# Shaping a minibinder against a tetratricopeptide repeat protein

The target is a tetratricopeptide repeat-containing protein from Syntrophobacteraceae, or possibly one domain of it.

Target sequence: MAGKGLLSCLQKRDLLNRSAVSVDELLDWGRRYEQEGRIHDAVDFYEKAQAREEMERLMDVAVQEGDSFLLRRLSHILGIDPEPQIWRSLADRAHELGKELFCEQALKQVEPQEPSPDPA

The starting minibinder, 70 residues long: SEYLNKEEAKSILTSVANKVDFFRSKEFREYAEDILEFLEKNGRISKEVFIEVFRHLGEDFEEYAKKYLQ

Folding the sequences together gives this model.
């Protein structure tokens, strides 16, 4: 079976829309998707399961992978505002990987709204 | 590596917008704005990074965007 037992896009949507799916089943699917490198799909299951511990761990993964979109998504779900140094660490990693869009998005989180240059 | 300019990226984003369902439309708009802001400043975006953003919307959008990069 292609995808090693993962759901089709339609099957995933239908499962996530059911009111009678257990937290354990959602966690099991989230872990399967994560195992296959499908982190962003895994978050869909963890969010519905309200799996805060799993999503907090994935915030660390987002920093390690330079994935500013993932960190932003997880921070919104969890209601956590990462410290500016976390965003800068992510930006440094994204720059190392040549992902300048992700780097710039992360740096927006630490840049002042109105710059006030110091007199030299 | 290969790059997209603003007009090329905008064309692909417009085409993908016609396929986004309501569930993901907010995320798509935010990501599209981020890409267009980046292009306004930098003039180009690598195709690899452009596709990576669509991965966040799901496999269907990543595959759909790849068709336009051939």
């Amino acid at each position: 079976m292609a995808g090693k037992g993962l759901l089709s896009c339609l099957q995933k949507r239908d499962l996530l829309n059911r009111s009678a799916v257990s937290v354990d089943e959602l966690l099991d699917w989230g872990r399967r998707y994560e195992q296959e490198g499908r982190i962003h799909d895994a978050v869909d299951f963890y969010e519905k399961a309200q799996a805060r511990e799993e999503m907090e761990r994935l915030m660390d993964v987002a920093v390690q992978e330079g994935d500013s979109f993932l960190l932003r998504r997880l921070s919104h779900i969890l209601g956590i505002d990462p410290e500016p140094q976390i965003w800068r660490s992510l930006a440094d990693r994204a720059h190392e990987l040549g992902k300048e869009l992700f780097c710039e998005q992360a740096l927006k989180q630490v840049e002042p709204q109105e710059p006030s240059p110091d007199p030299a | 590596s290969e790059y997209l300019n603003k007009e090329e990226a905008k064309s692909i984003l417009t085409s993908v917008a016609n396929k986004v369902d309501f569930f993901r439309s907010k995320e798509f708009r935010e990501y599209a704005e981020d890409i267009l802001e980046f292009l306004e400043k930098n003039g180009r975006i690598s195709k690899e990074v452009f596709i990576e953003v669509f991965r966040h919307l799901g496999e269907d959008f990543e595959e759909y965007a790849k068709k336009y990069l051939q």

The site on the target is mostly helical. It combines a hydrophobic patch (F69, L70, L101 and F102) with polar and charged residues, including R13, H40, D44, D67, R72, K99 and E104. All structures here are predicted, and every effect on binding comes from computation rather than experiment.

Each step makes two mutations in the template, the best binder so far.

## Around the hydrophobic patch

What happens with F to P at position 22 and E to F at position 30? Both original residues lie in binder helix 2, without lasting contact with the target. By the model, the variant is less likely to bind. Neither replacement finds a partner, and binder R24 loses its salt bridge to target D44. Proline may disturb the helix near R24, though the two mutations cannot be separated.

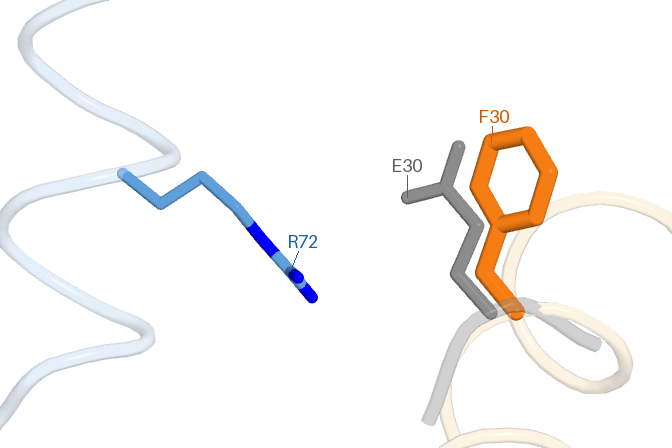
E to F at position 30 near target R72, with the old side chain gray, the new one orange and target residues blue. Here and below, any dashes link polar atoms that lie close in one sampled model; the discussion ignores those that don't recur across predictions.

How about I to L at position 45 with D to E at position 60? Binder I45, in a loop, grazes target L101, while D60 in helix 4 rests on target C9. The model finds this design more likely to bind, and it becomes the template. L45 now packs against L101, whereas E60 only brushes target C9 and R13. The better hydrophobic fit is the likelier explanation.

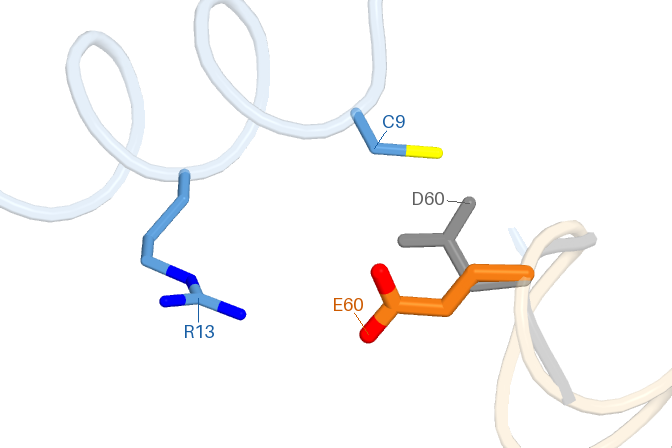
D to E at position 60, with target C9 and R13.

What follows from D to E at position 21 and V to A at position 53? The binder's loop residue D21 forms a salt bridge with target R13, and V53 in helix 3 sits against target F69 and F102. Predicted binding becomes far less likely. E21 loses the bridge despite keeping its charge, and A53 only skims target F69, L101 and F102. Side-chain length probably matters at one or both positions.

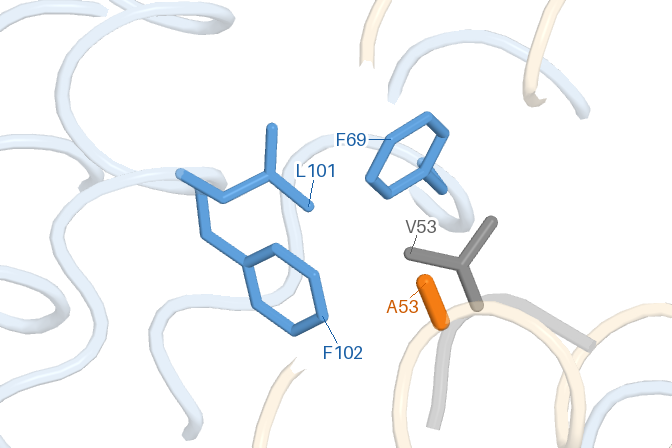
V to A at position 53, with target F69, L101 and F102.

What if E to F at position 30 comes with D to S at position 34? In helix 2, E30 just reaches target R72, while D34 bridges to R72 and lies against target F69. This pair is more likely to bind, by the model, and both mutations join the template. F30 packs against F69 and R72, S34 keeps the F69 contact without the bridge, and binder R55 meets target H40. Since F30 found no partner in the first step, the smaller serine may be making room for its ring.

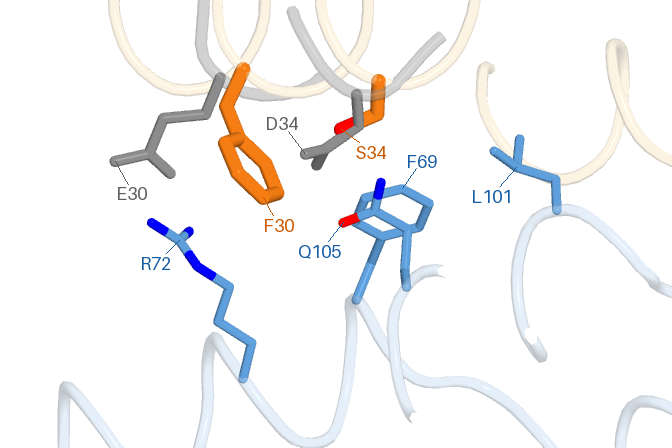
D to S at position 34 and E to F at position 30, with target F69, R72, L101 and Q105.

What does S to D at position 34 do alongside H to Y at position 56? S34 touches target F69. H56, in helix 3, hydrogen-bonds to target H40 and D67 and nestles against H40, F69 and F102. The model makes binding far less likely. D34 regains its bridge to target R72, but binder F30 leaves F69, and Y56 touches only H40, with neither hydrogen bond. Tyrosine may be too bulky here, and aspartate may displace F30.

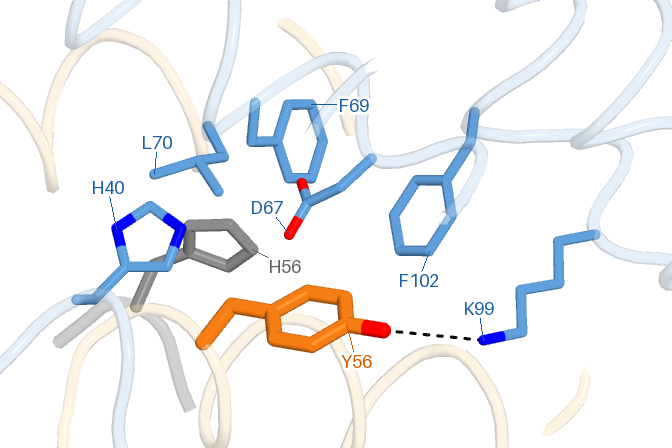
H to Y at position 56, with target H40, D67, F69 and F102.

## The charged rim

How does the binder fare with E to M at position 27 and G to P at position 58? E27 in helix 2 lightly touches target R73, as the loop residue G58 does target D41. It is much less likely to bind, according to the model. M27 settles on R73 and P58 grazes target C9 and H40, but binder V53 loses target F69 and binder R55 loses H40. Replacing flexible glycine with rigid proline plausibly shifts the preceding helix.

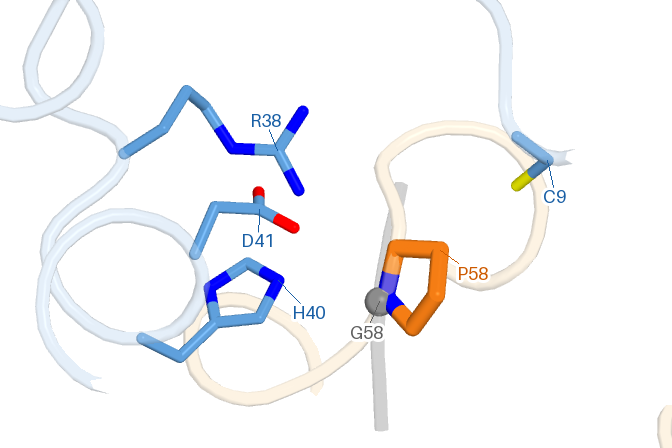
G to P at position 58, with target C9, R38, H40 and D41.

And R to Q at position 24 with E to V at position 60? R24 bridges to target D44, close to the like charge of target K12, while E60 in this template rests on target C9. The computed likelihood of binding falls sharply. V60 still meets C9, but Q24 has no stable partner, and binder V49 and V53 lose target L101 and F69, respectively. The bridge to D44 may be worth more than relief from repulsion by K12.

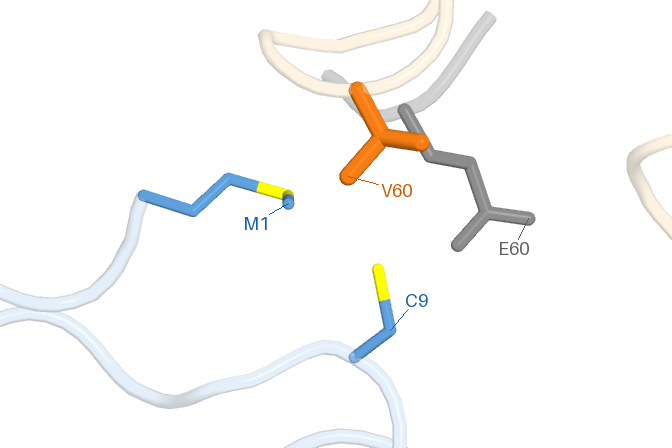
E to V at position 60, with target M1 and C9.

What comes of pairing E to M at position 27 with L to A at position 45? E27 brushes target R73, and L45 lies against target L101. Binding is less likely in the model. M27 makes only glancing contact with target H40 and R73, and A45 no longer reaches L101. Alanine seems too short for this part of the patch.

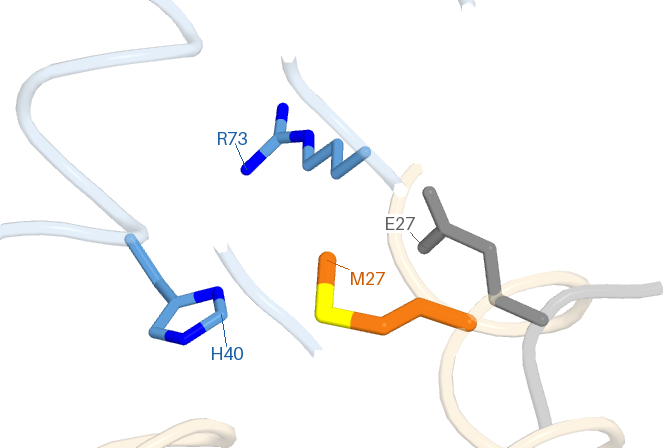
E to M at position 27, with target H40 and R73.

What about R to K at position 24 and N to H at position 42? R24 pairs with target D44, and N42, further along helix 2, hydrogen-bonds to target E104. By the model, the result is more likely to bind, so it is the new template. K24 keeps the bridge, still near target K12, and H42 adds packing on E104 to the hydrogen bond. Binder E27 and E60 also gain bridges to target R73 and R13. The benefit may be spread across these changes.

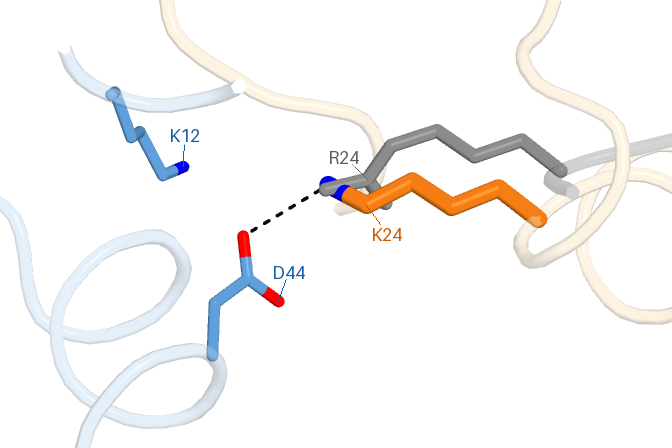
R to K at position 24, with target K12 and D44.

Where do Y to I at position 31 and E to S at position 59 lead? Y31 in helix 2 leans on target F69, and E59 in helix 4 forms a salt bridge with target R38. The model judges the variant less likely to bind. I31 retains F69, and S59 hydrogen-bonds to target R38 and D41. Those bonds may not repay the loss of the R38 bridge and of the one between binder D21 and target R13.

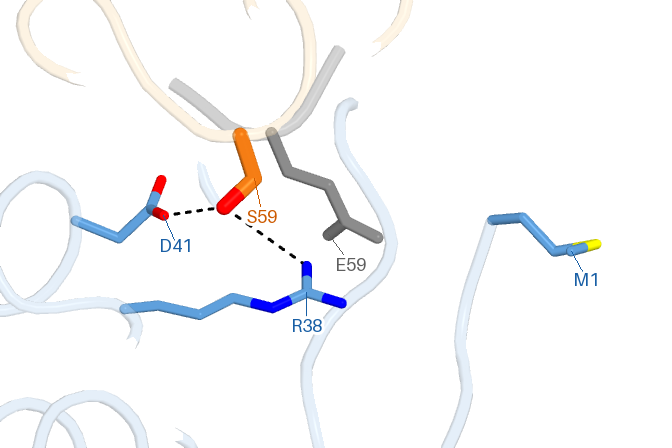
E to S at position 59, with target M1, R38 and D41.

## Binder helix 3 and its surroundings

What is the effect of E to Y at position 37 with H to F at position 56? E37 in helix 2 bridges to target K108. H56 hydrogen-bonds to target H40 and D67 and also touches F69, L70 and F102. This design is far less likely to bind, by the model. Y37 rests on K108 without a charge pair, and F56 keeps only packing on H40. Lost salt bridges and an ill-fitting ring could both contribute.

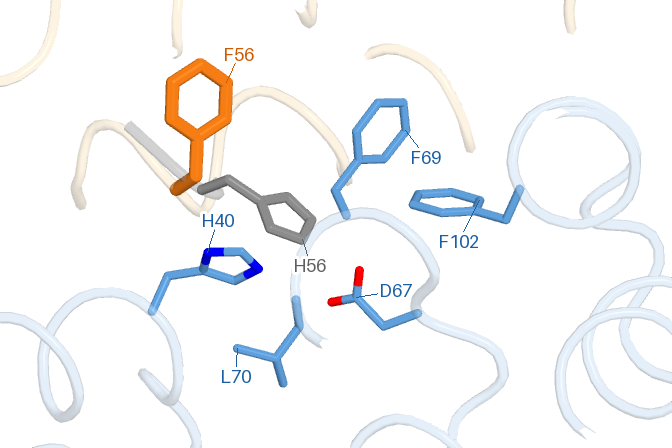
H to F at position 56, with target H40, D67, F69, L70 and F102.

What if the mutations are E to R at position 48 and H to G at position 56? E48 in helix 3 has no regular partner, while H56 has the contacts just described. The modelled likelihood of binding is about unchanged, and the template stays. G56 hydrogen-bonds through its backbone to target H40, and R48 bonds to the backbone of target L97 and G98. These new bonds may offset the missing histidine.

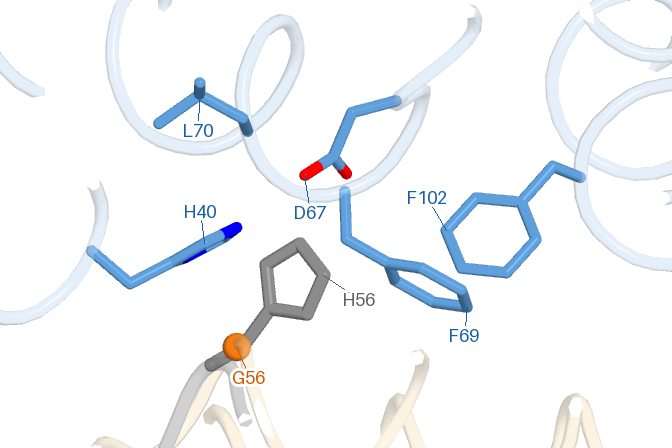
H to G at position 56, with target H40, D67, F69, L70 and F102.

How does E to R at position 48 combine with V to A at position 53? E48 is unengaged, and V53 contacts target F69 and F102. Here binding is predicted to be far less likely. R48 reaches the backbone of target L97, but A53 holds only F102, which binder E52 no longer packs against. Both steps with A53 fare badly, suggesting that valine's bulk matters, although neither isolates it.

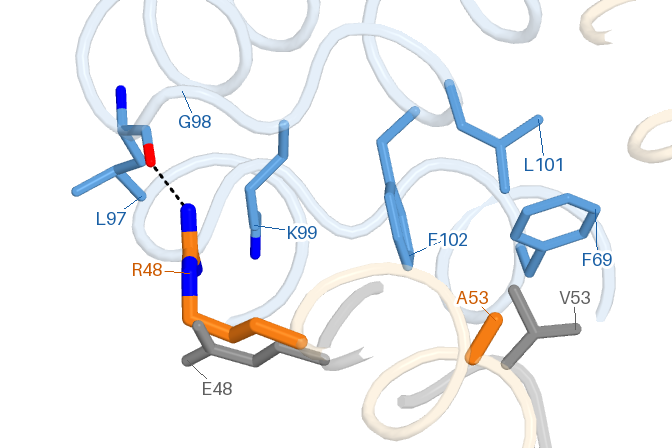
V to A at position 53 and E to R at position 48, with target F69, L97, G98 and F102.

What about K to H at position 24 with H to L at position 56? K24 bridges to target D44, and H56 bonds to target H40 and D67 beside the hydrophobic patch. The variant is less likely to bind in the model. H24 hardly reaches D44, while L56 packs against target H40, F69 and F102 without hydrogen bonds. Greasy contact apparently fails to replace the polar interactions lost at the two positions.

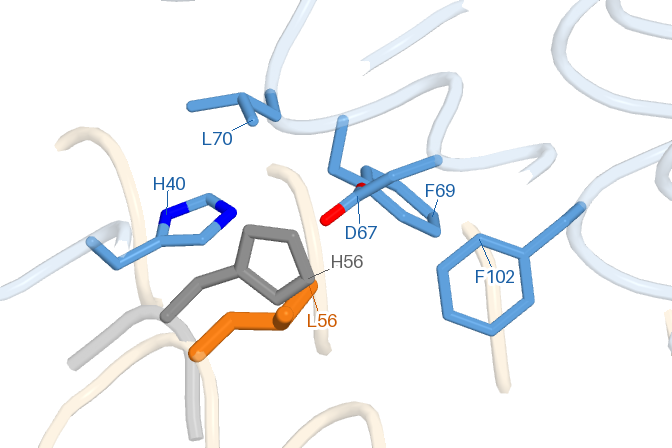
H to L at position 56, with target H40, D67, F69, L70 and F102.

What do H to D at position 42 and E to R at position 52 bring? H42 bonds to target E104. E52 in helix 3 bridges to target K99 and touches F102, near the like-charged target D67. By the model, binding becomes much less likely. D42 loses contact, and R52 puts a positive charge against K99. Each replacement now shares its former partner's charge, so repulsion is a reasonable inference.

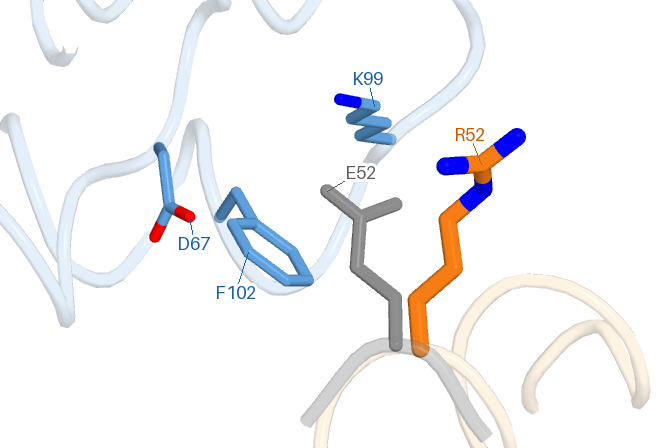
E to R at position 52, with target D67, K99 and F102.

What happens with V to D at position 49 and K to E at position 66? V49 in helix 3 sits among target K99, L101 and F102, while K66 in helix 4 has no persistent contact. The model rates this design less likely to bind. D49 keeps those neighbours and adds hydrogen bonds to the backbone of target E100 and L101, while E66 stays unengaged. Partly burying a charge may cost more than the bonds return.

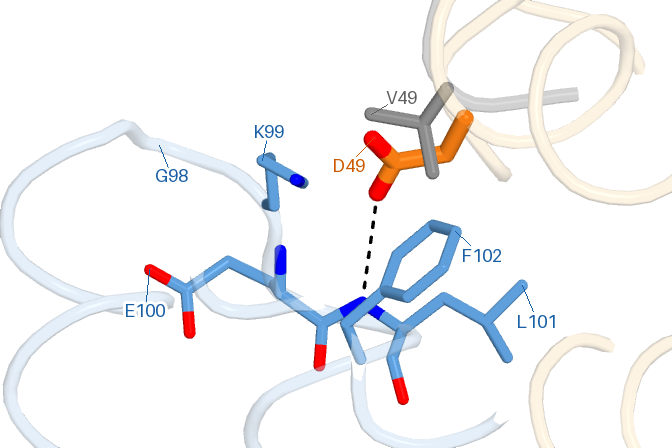
V to D at position 49, with target G98, K99, E100, L101 and F102.

## The whole interface

The best design carries K24, F30, S34, H42, L45 and E60, and by the model it is far more likely to bind than the starting binder.

Its sequence: SEYLNKEEAKSILTSVANKVDFFKSKEFRFYAESILEFLEKHGRLSKEVFIEVFRHLGEEFEEYAKKYLQ

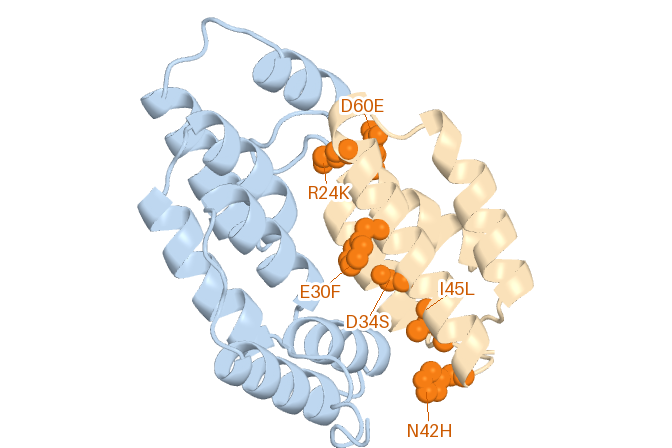
The final complex, with the target pale blue, the binder pale orange and side chains that differ from the start as orange spheres.

Because the mutations come in pairs, preferences at single positions remain inferences. The predictions favor hydrophobic cover for target F69, L101 and F102: aromatic rings at binder positions 30, 31 and 38, leucine at 45 and valines at 49 and 53, with a small serine at 34.

Around that core, they favor complementary charges. Binder K24 faces target D44, and acidic binder residues face target R13 (positions 21 and 60), R73 (27), K108 (37), K99 (52) and R38 (59). Histidines at 42 and 56 combine packing with hydrogen bonds, although glycine at 56 does about as well when accompanied by arginine at 48.

The predictions argue against alanine at 45 or 53, tyrosine or phenylalanine at 56, proline at 22 or 58, aspartate at 49, and charges at 42 or 52 that match those of the target residues opposite.